The binding site on the large ribosomal subunit protein uL18 from Nanoarchaeum equitans posed a problem of mixed chemistry. Arginines crowded its loops and strands, but among them lay an aspartate, several hydrogen-bonding groups and a patch of valine, leucine and phenylalanine. A binder had to cover the nonpolar surface while finding partners for the polar groups it took out of water.

Target sequence: MAHGPRYRVPFRRRREGKTVYRKRLKLLLSGKPRLVVRRFNSNILAQLVEYDPKGDRVIFTIHSNVLKKYGWKGHRGNLPSAYLVGLIAGYEALKRGYKEAVLDIGRYKSTKGNALYAVLKGALDAGLNIPHSETILPSEDRIRGEHIANYAKMLKENEELYKKQFSRYLKEGLDPEQLPNHFEEVKQKIISQYQ

Starting design, a helical minibinder of 94 residues: MTIKELAEKLIDHFGGDKEAFDRFLSSLLLAVADEEEEEFAEENADVFDFLAEKVTPADVEEFLGEYEDDEEPDGLDNFISILEIVLQLFREEQ

The predicted pose of the binder on its target:
């Protein structure tokens, strides 16, 4: 009895669905699948969603945890990881015969959206055609993690802060100053898997 | 606890009905695409309460990795991520 009867969702969904449906209708009128990109705390999700008159279909989903099998030792919610997720998602879309998509980042704002636009960059680099403005793409240096490597360089003189800030990297055996090189190694592993 | 053990517990929560579990997971993916995660959790409160009961903070850290700051993460976001990982495992084994 701890949970009681469930709420009557159809009334709420119909009201909220009208607003969401109109936004979704604009995307559906493009005639292209949606590359849905979301951030959940410290992880990135990418889904390819296709419209069907009987209900949308999710063709595939990529969660950033898959980067572990390519040897990724960094955080799974930063710009380098988001790019790598996008690269995988772009290749998975192409492998299934999808040449185009439209980006759907929901209602998220730009500061956290930099990671979401790194997903876009990865998908574009894989060859998936997605309409976008060039000005929203993160710089190559940030995608490679140069900002993280530079921060590690700055903190080296403060050993306590350095170990606190980069404890996960050190536990995994990755020198955070070497993150851009590690990123490139993992990127090449992904590319070779899909060739 | 491993993700595989959690997946097995979730299937058992569905009475061993893998087809019902797969339909639940498919509905989750659509809820994420439509930004209806809160409504989905309300509609499936029994499953999300089960997750809250079985999944410890240590499990979350093992499945999803560490947080960089000391702000408390969104618990629903954690469960959505965990279920996405369960989905990947479940569908690879089918």
């Amino acid at each position: 009895m701890a949970h009681g009867p469930r709420y009557r969702v159809p009334f709420r969904r119909r009201r909220e669905g009208k607003t969401v449906y109109r936004k979704r209708l604009k995307l559906l009128l493009s005639g292209k699948p949606r590359l849905v990109v979301r951030r959940f705390n410290s992880n990135i999700l990418a889904q390819l969603v296709e419209y069907d008159p009987k209900g949308d279909r999710v063709i595939f989903t990529i969660h950033s945890n898959v980067l572990k099998k390519y040897g990724w030792k960094g955080h799974r919610g930063n710009l380098p990881s988001a790019y790598l997720v996008g690269l995988i998602a772009g290749y998975e879309a192409l492998k299934r015969g999808y040449k185009e998509a439209v980006l759907d980042i929901g209602r998220y704002k730009s500061t956290k959206g930099n990671a979401l636009y790194a997903v876009l960059k990865g998908a574009l680099d894989a060859g998936l055609n997605i309409p976008h403005s060039e000005t929203i793409l993160p710089s190559e240096d940030r995608i490679r993690g140069e900002h993280i490597a530079n921060y590690a360089k700055m903190l080296k003189e403060n050993e306590e802060l350095y170990k606190k800030q980069f404890s996960r990297y050190l536990k995994e055996g990755l020198d955070p100053e070497q993150l851009p090189n590690h990123f490139e190694e993992v990127k090449q592993k992904i590319i070779s898997q899909y060739q | 606890m491993t993700i595989k053990e959690l997946a097995e517990k979730l299937i058992d929560h569905f009475g061993g009905d893998k087809e019902a579990f797969d339909r639940f997971l498919s509905s989750l993916l659509l809820a994420v695409a439509d930004e209806e995660e809160e409504e989905f959790a309300e509609e499936n409160a029994d499953v999300f309460d089960f997750l809250a009961e079985k999944v410890t903070p240590a499990d979350v850290e093992e499945f999803l990795g560490e947080y960089e700051d000391d702000e408390e993460p969104d618990g629903l976001d954690n469960f959505i991520s965990i279920l996405e990982i369960v989905l990947q495992l479940f569908r690879e084994e089918q």

All structures and outcomes here came from a predictive model, and real binding may differ.

## Variant 1: D74Q

D74Q replaced a binder loop aspartate whose backbone hydrogen-bonded to target N41. When it was introduced, the predicted complex was far weaker, and the starting design remained the running best.

The variant could not be placed reliably on the target. Aspartate side chains often brace the backbone of a turn, so glutamine may have unsettled the loop that presented this bond.

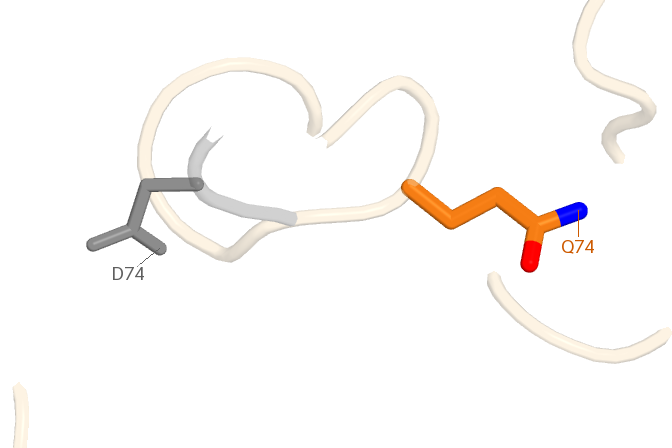
Close-up of D74Q with the old binder laid onto the new pose, the old side chain gray and the new one orange; target residues, blue in other close-ups, are too distant to draw. Here and below, any dashes link polar atoms that lie close in one sampled model; the description keeps to bonds found in a majority of the models.

## Variant 2: V32D/D34Y

Both mutations fell in binder helix 2. V32 rested against target F40, while D34 formed salt bridges with target R24 and R34 and lay near the like-charged target D56. The model suggested that the pair greatly hindered recognition, and it was dropped.

No dependable bound structure emerged. Putting a charge against an aromatic ring could have been costly, as could the bulk of tyrosine, but the two effects could not be separated.

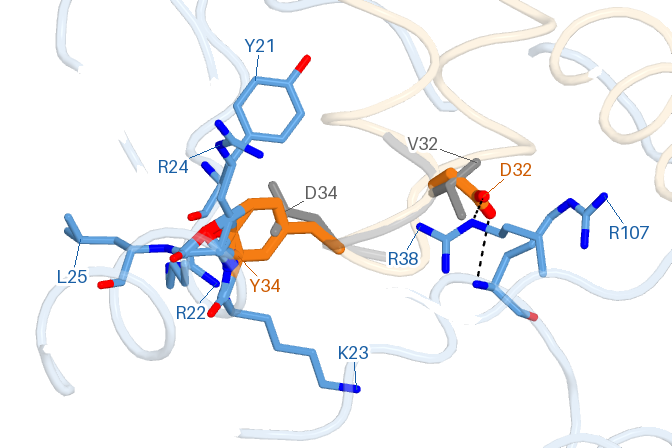
V32D/D34Y with target Y21, R22, K23, R24, L25, R38 and R107, the old binder overlaid on the new pose.

## Variant 3: E35G/Y67S

This variant shortened two binder loop residues. E35 lay against target R38 and G106 and hydrogen-bonded to the backbone of target R107, while Y67 leaned on target N41. The variant was predicted to associate less readily than the running best and was set aside.

The binder shifted, with the G35 backbone bonding to target K18. S67 still touched target N41 and made hydrogen bonds to it and to target S42, but binder V32, A33 and D74 lost contacts. The larger side chains had probably helped to seat the binder.

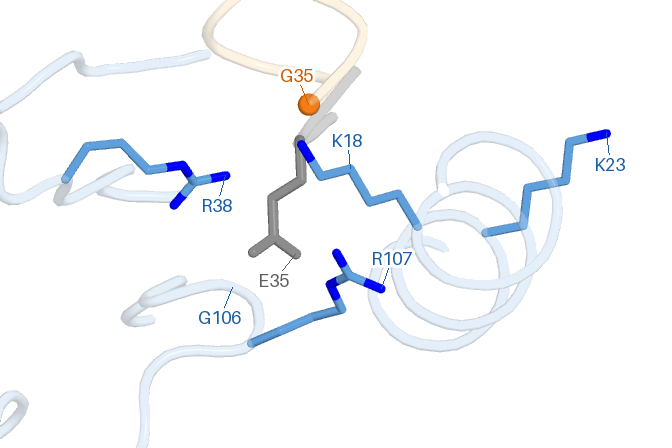
E35G with target K18, K23, R38, G106 and R107.

## Variant 4: P73N

Binder P73, in the loop before helix 6, only grazed target N41. P73N yielded a binder expected to grip the target far less firmly than the running best, so proline stayed.

The model found no convincing placement for this variant. So slight a contact hardly explained the loss. Proline restricts backbone rotation, and its likelier role was to hold the loop in shape.

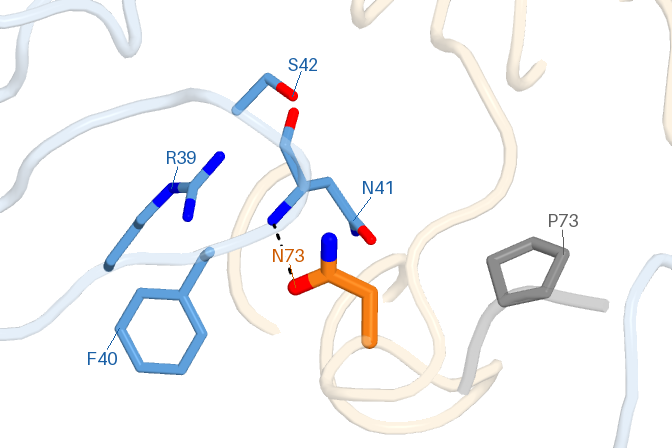
P73N with target R39, F40, N41 and S42, the old binder overlaid on the new pose.

## Variant 5: E39Y/E42W

Two glutamates in binder helix 3, neither in lasting contact with the target, became aromatic. Computationally, the binder carrying E39Y/E42W bound very unfavorably compared with the running best, and it was discarded.

Y39 settled against target P10, F11 and R14, and W42 against target F11. The pose moved, however, and binder S81 and E84 lost their hydrogen bonds to target H63 and Q47, respectively. The new patch seemed to compete with the existing interface.

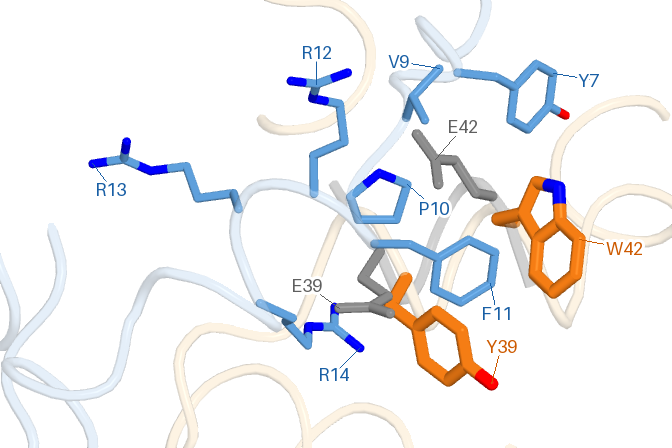
E39Y/E42W with target Y7, V9, P10, F11, R12, R13 and R14.

## Variant 6: D34R

D34R reversed the charge of the helix 2 aspartate that paired with target R24 and R34 and sat near target D56. With this mutation, the modelled complex was tighter, and the variant became the running best.

The binder's new arginine formed a salt bridge with target D56 and lay against target R24 despite their shared charge. Binder A33 gained contact with target V49, and binder S81 met target F40 as V32 left it. Pairing with the aspartate apparently outweighed the lost bridges, perhaps helped by the ability of arginines to stack their flat ends.

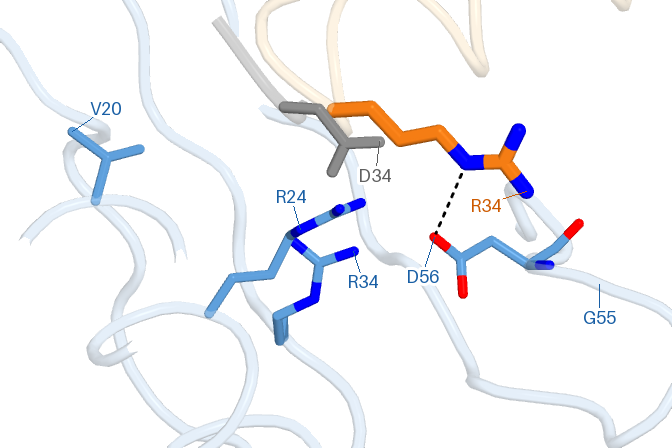
Binder mutation D34R with target V20, R24, R34, G55 and D56.

## Variant 7: A7K/A45R

These mutations put positive charges on binder helices 1 and 4, where neither alanine consistently touched the target. The model suggested that A7K/A45R severely hindered recognition, and the running best was unchanged.

The bound pose was too uncertain for contacts to explain the result. The pair may have disturbed the binder's own fold, but neither mutation could be singled out.

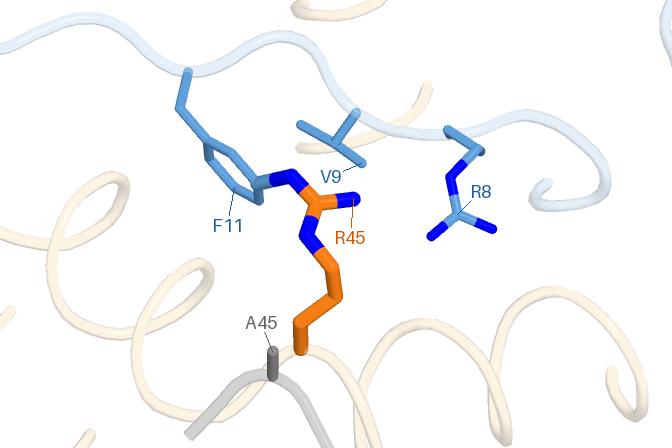
A45R with target R8, V9 and F11.

## Variant 8: A20R/G75E

Binder A20, in helix 2, had no regular target partner, and G75, in helix 6, brushed target Y7. In the prediction, the A20R/G75E variant probably associated less readily than the running best, and it was not kept.

E75 hydrogen-bonded to target Y7, while R20 found no partner. Among other changes, binder R34 lost its salt bridge to target D56, which may have cost more than the new bond repaid.

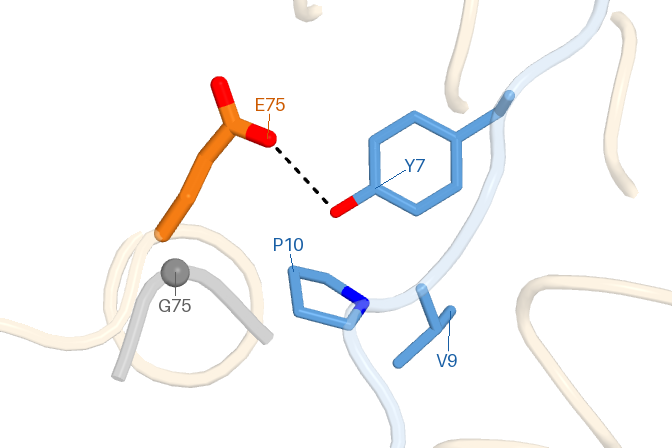
G75E with target Y7, V9 and P10.

## Variant 9: L29E/A45R

Binder L29, in helix 2, rested on target strand residues V58 and T61, whereas A45, in helix 4, had no stable contact. L29E/A45R yielded a binder predicted to grip more firmly than the running best, and both mutations were carried forward with D34R.

E29 still touched target V58, hydrogen-bonded to target T61 and bonded through its backbone to target Q47. The binder's A33 backbone also reached Q47, while its E84 gave up bonds to that glutamine and to T61. Glutamate plausibly suited this half-polar surface, offering a carbon stem and a polar tip. R45 made no lasting contact, though an indirect contribution remained possible.

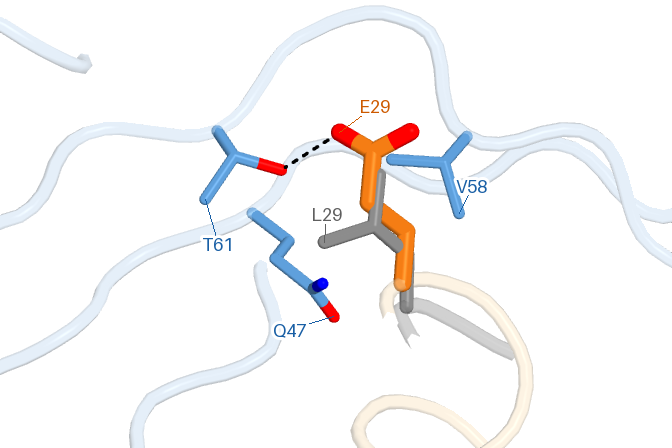
L29E with target Q47, V58 and T61.

## Variant 10: D22S/F63W

Binder D22, in helix 2, lacked a steady partner, and F63, in helix 5, only skimmed target N65 and R76. Computationally, the binder carrying D22S/F63W bound slightly more favorably than the running best and took its place.

The W63 backbone hydrogen-bonded to target R76, while S22 stayed unengaged. The larger ring may have nudged the end of helix 5 into position, although the small gain could have come from either mutation.

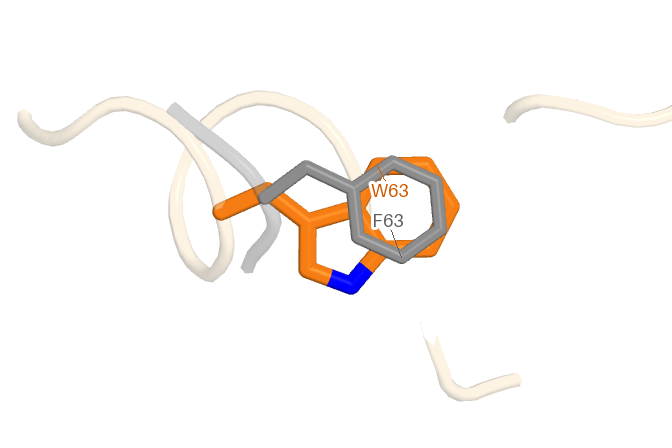
F63W, with no target residue near enough to draw.

## Variant 11: T56W/P57W

Two tryptophans went in where a binder loop entered helix 5. There T56 lightly touched target Y7, and P57 sat against it. When T56W/P57W was introduced, the predicted complex was weaker, and the pair was dropped.

The tryptophans spread along the target's N-terminal segment, W56 over H3 to R6 and W57 over P5 to Y7 and V9. The binder shifted, losing backbone bonds from A33 to target Q47 and from E66 to target S42. Contact with a probably flexible tail seemed a poor trade for these.

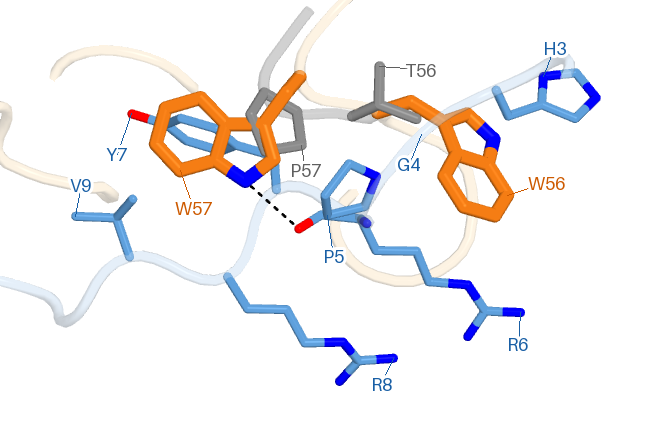
T56W/P57W with target H3, G4, P5, R6, Y7, R8 and V9.

## Variant 12: L76Y/E92I

In binder helix 6, L76 nestled against target F11 and E92 formed a salt bridge with target K69. The model suggested that L76Y/E92I strongly hindered recognition, so neither mutation was kept.

Y76 retained target F11 and added contacts with target R6, but I92 had no partner. Binder V32 also left target L45 and Q47. The missing salt bridge was a plausible cause, though the tyrosine could also have disturbed the fit.

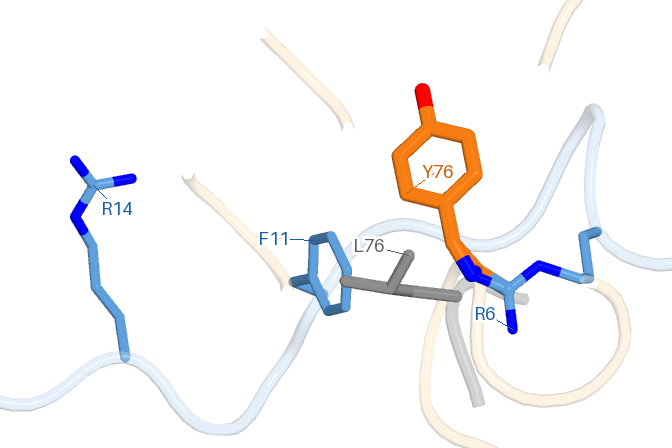
L76Y with target R6, F11 and R14.

## Variant 13: Y67D

Y67D exchanged the binder loop tyrosine lying against target N41 for a short acid. This variant was expected to associate less readily than the running best and was set aside.

D67 hydrogen-bonded to target S42, and the pose shifted, bringing binder E37 into a salt bridge with target R12. These polar gains apparently could not replace the packing of the ring.

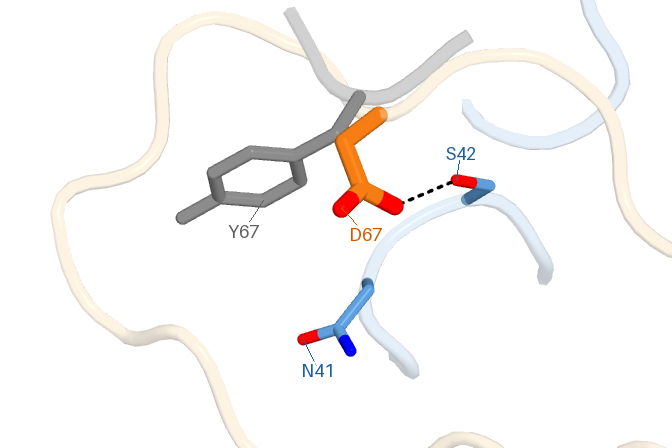
Y67D with target N41 and S42.

## Variant 14: Y67N

Y67N replaced the same tyrosine, the partner of target N41, with a neutral amide. It yielded a binder modelled to grip less firmly than the running best, so tyrosine stayed.

The N67 backbone bonded to target S42, while binder E92 lost its bridge to target K69. Since acid and amide both fell short, charge alone was an unlikely explanation. Both lacked a broad aromatic face, as did the serine in variant 3.

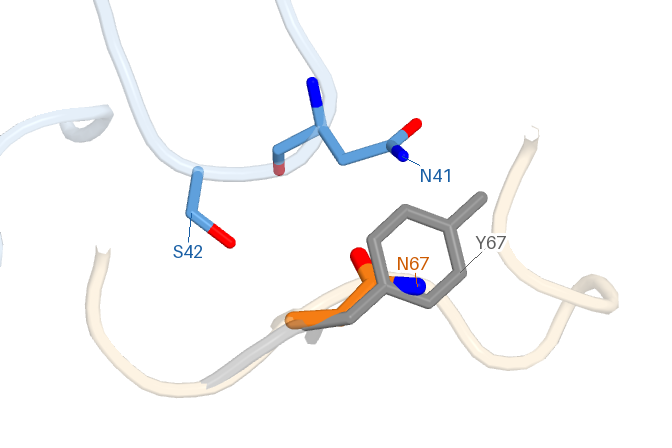
Y67N with target N41 and S42.

## Variant 15: E29I/E35Y

Binder E29 contacted target Q47, V58 and T61. Loop residue E35 lay against target R38, G106 and R107, holding the last by hydrogen bonds and a salt bridge. Computationally, the binder carrying E29I/E35Y bound comparably to the running best, which was retained.

I29 kept the contacts with target Q47 and V58 but lost the bond to target T61. Y35 fitted among target V36, R38, D104, I105, G106 and Y108, hydrogen-bonding along that loop. Broader packing may have offset the lost polar contacts, and negative charge did not appear essential at either position.

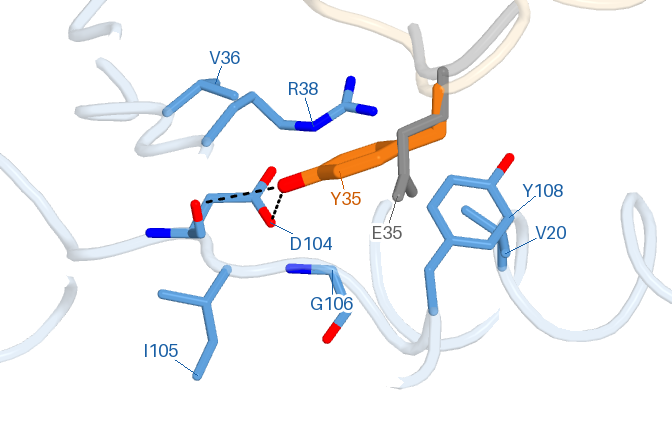
E35Y with target V20, V36, R38, D104, I105, G106 and Y108.

## Variant 16: E37Q/A52R

Binder E37, in helix 3, had no consistent partner, while A52, in helix 4, shared a backbone-to-backbone hydrogen bond with target Y7. The E37Q/A52R variant was predicted to associate less readily than the running best and was discarded.

Neither new residue engaged the target steadily. The binder moved, and its R34 lost the bridge to target D56. Arginine may have been too large for the close approach at position 52, though the lost charge at 37 could also have mattered.

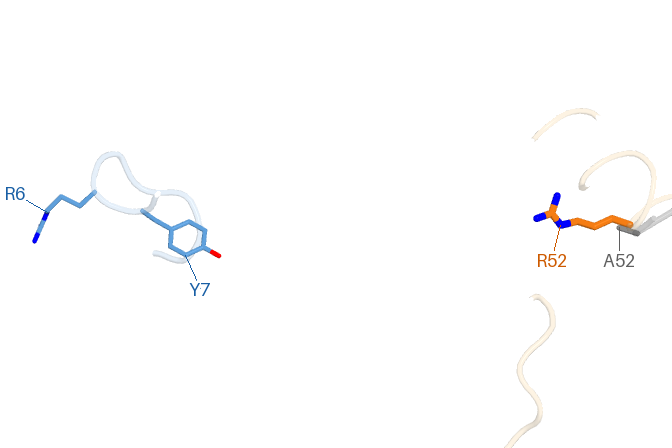
A52R with target R6 and Y7.

## Variant 17: A41V/L76M

Binder A41, in helix 3, made no persistent contact, and L76, in helix 6, rested on target F11. When A41V/L76M was introduced, the predicted complex was about as tight as before, and the running best stood.

V41 remained without a partner. M76 kept target F11, reached target Y7 and formed a backbone bond with target R6, while binder V32 lost contacts. Flexible, nonpolar methionine seemed able to do the job of leucine.

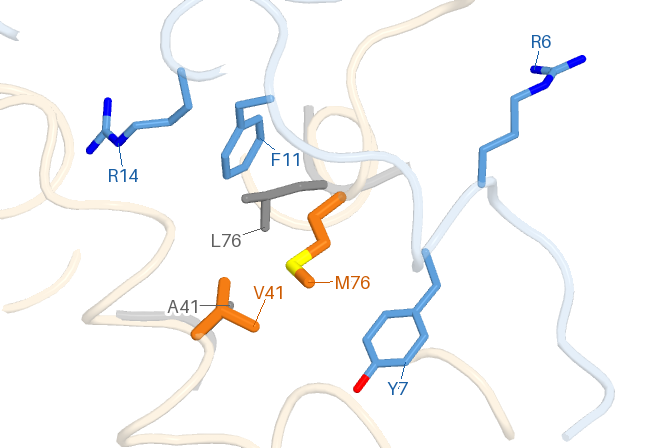
A41V/L76M with target R6, Y7, F11 and R14.

## What the target wanted

The best design overall was variant 10, carrying D22S/L29E/D34R/A45R/F63W. It was predicted to bind far better than the starting design, with a confidently modelled interface.

Final sequence: MTIKELAEKLIDHFGGDKEAFSRFLSSLELAVAREEEEEFAEENRDVFDFLAEKVTPADVEEWLGEYEDDEEPDGLDNFISILEIVLQLFREEQ

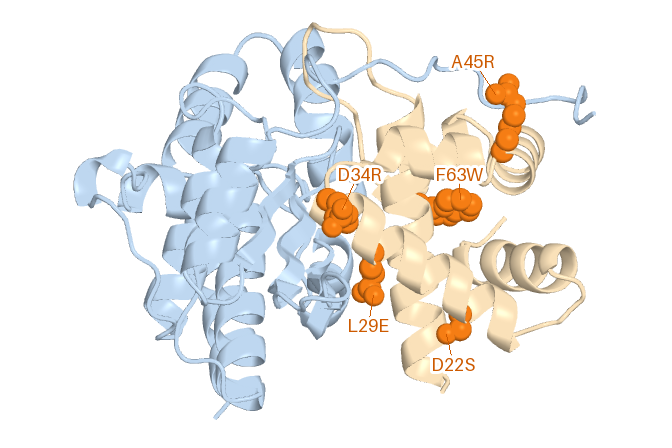
The whole final complex, with the target pale blue, the binder pale orange and the side chains that differ from the start as orange spheres.

The predictions favored a binder with helix 2 seated on the target's strands. That meant an arginine at binder position 34 to pair with target D56, a side chain at 29 able to touch target V58 while its backbone bonded to target Q47, and small nonpolar residues at 32 and 33. Position 35 appeared to need enough length to lie against target R38 and G106, as both glutamate and tyrosine did.

In the binder's loops, the predictions favored Y67, P73 and D74, the ring probably for packing on target N41 and the other two for shape. Helix 6 supplied a nonpolar residue at 76 for target F11, covered target F40 and H63, and offered D77 and E92 to target R14 and K69. The backbones of binder A52 and W63 added bonds to target Y7 and R76.

The predictions disfavored small polar replacements for binder Y67 and pairs of bulky aromatics that reached the target's N-terminal region while displacing the binder. Even on this arginine-rich surface, they favored choosing each charge for its nearest partners over simply adding acids.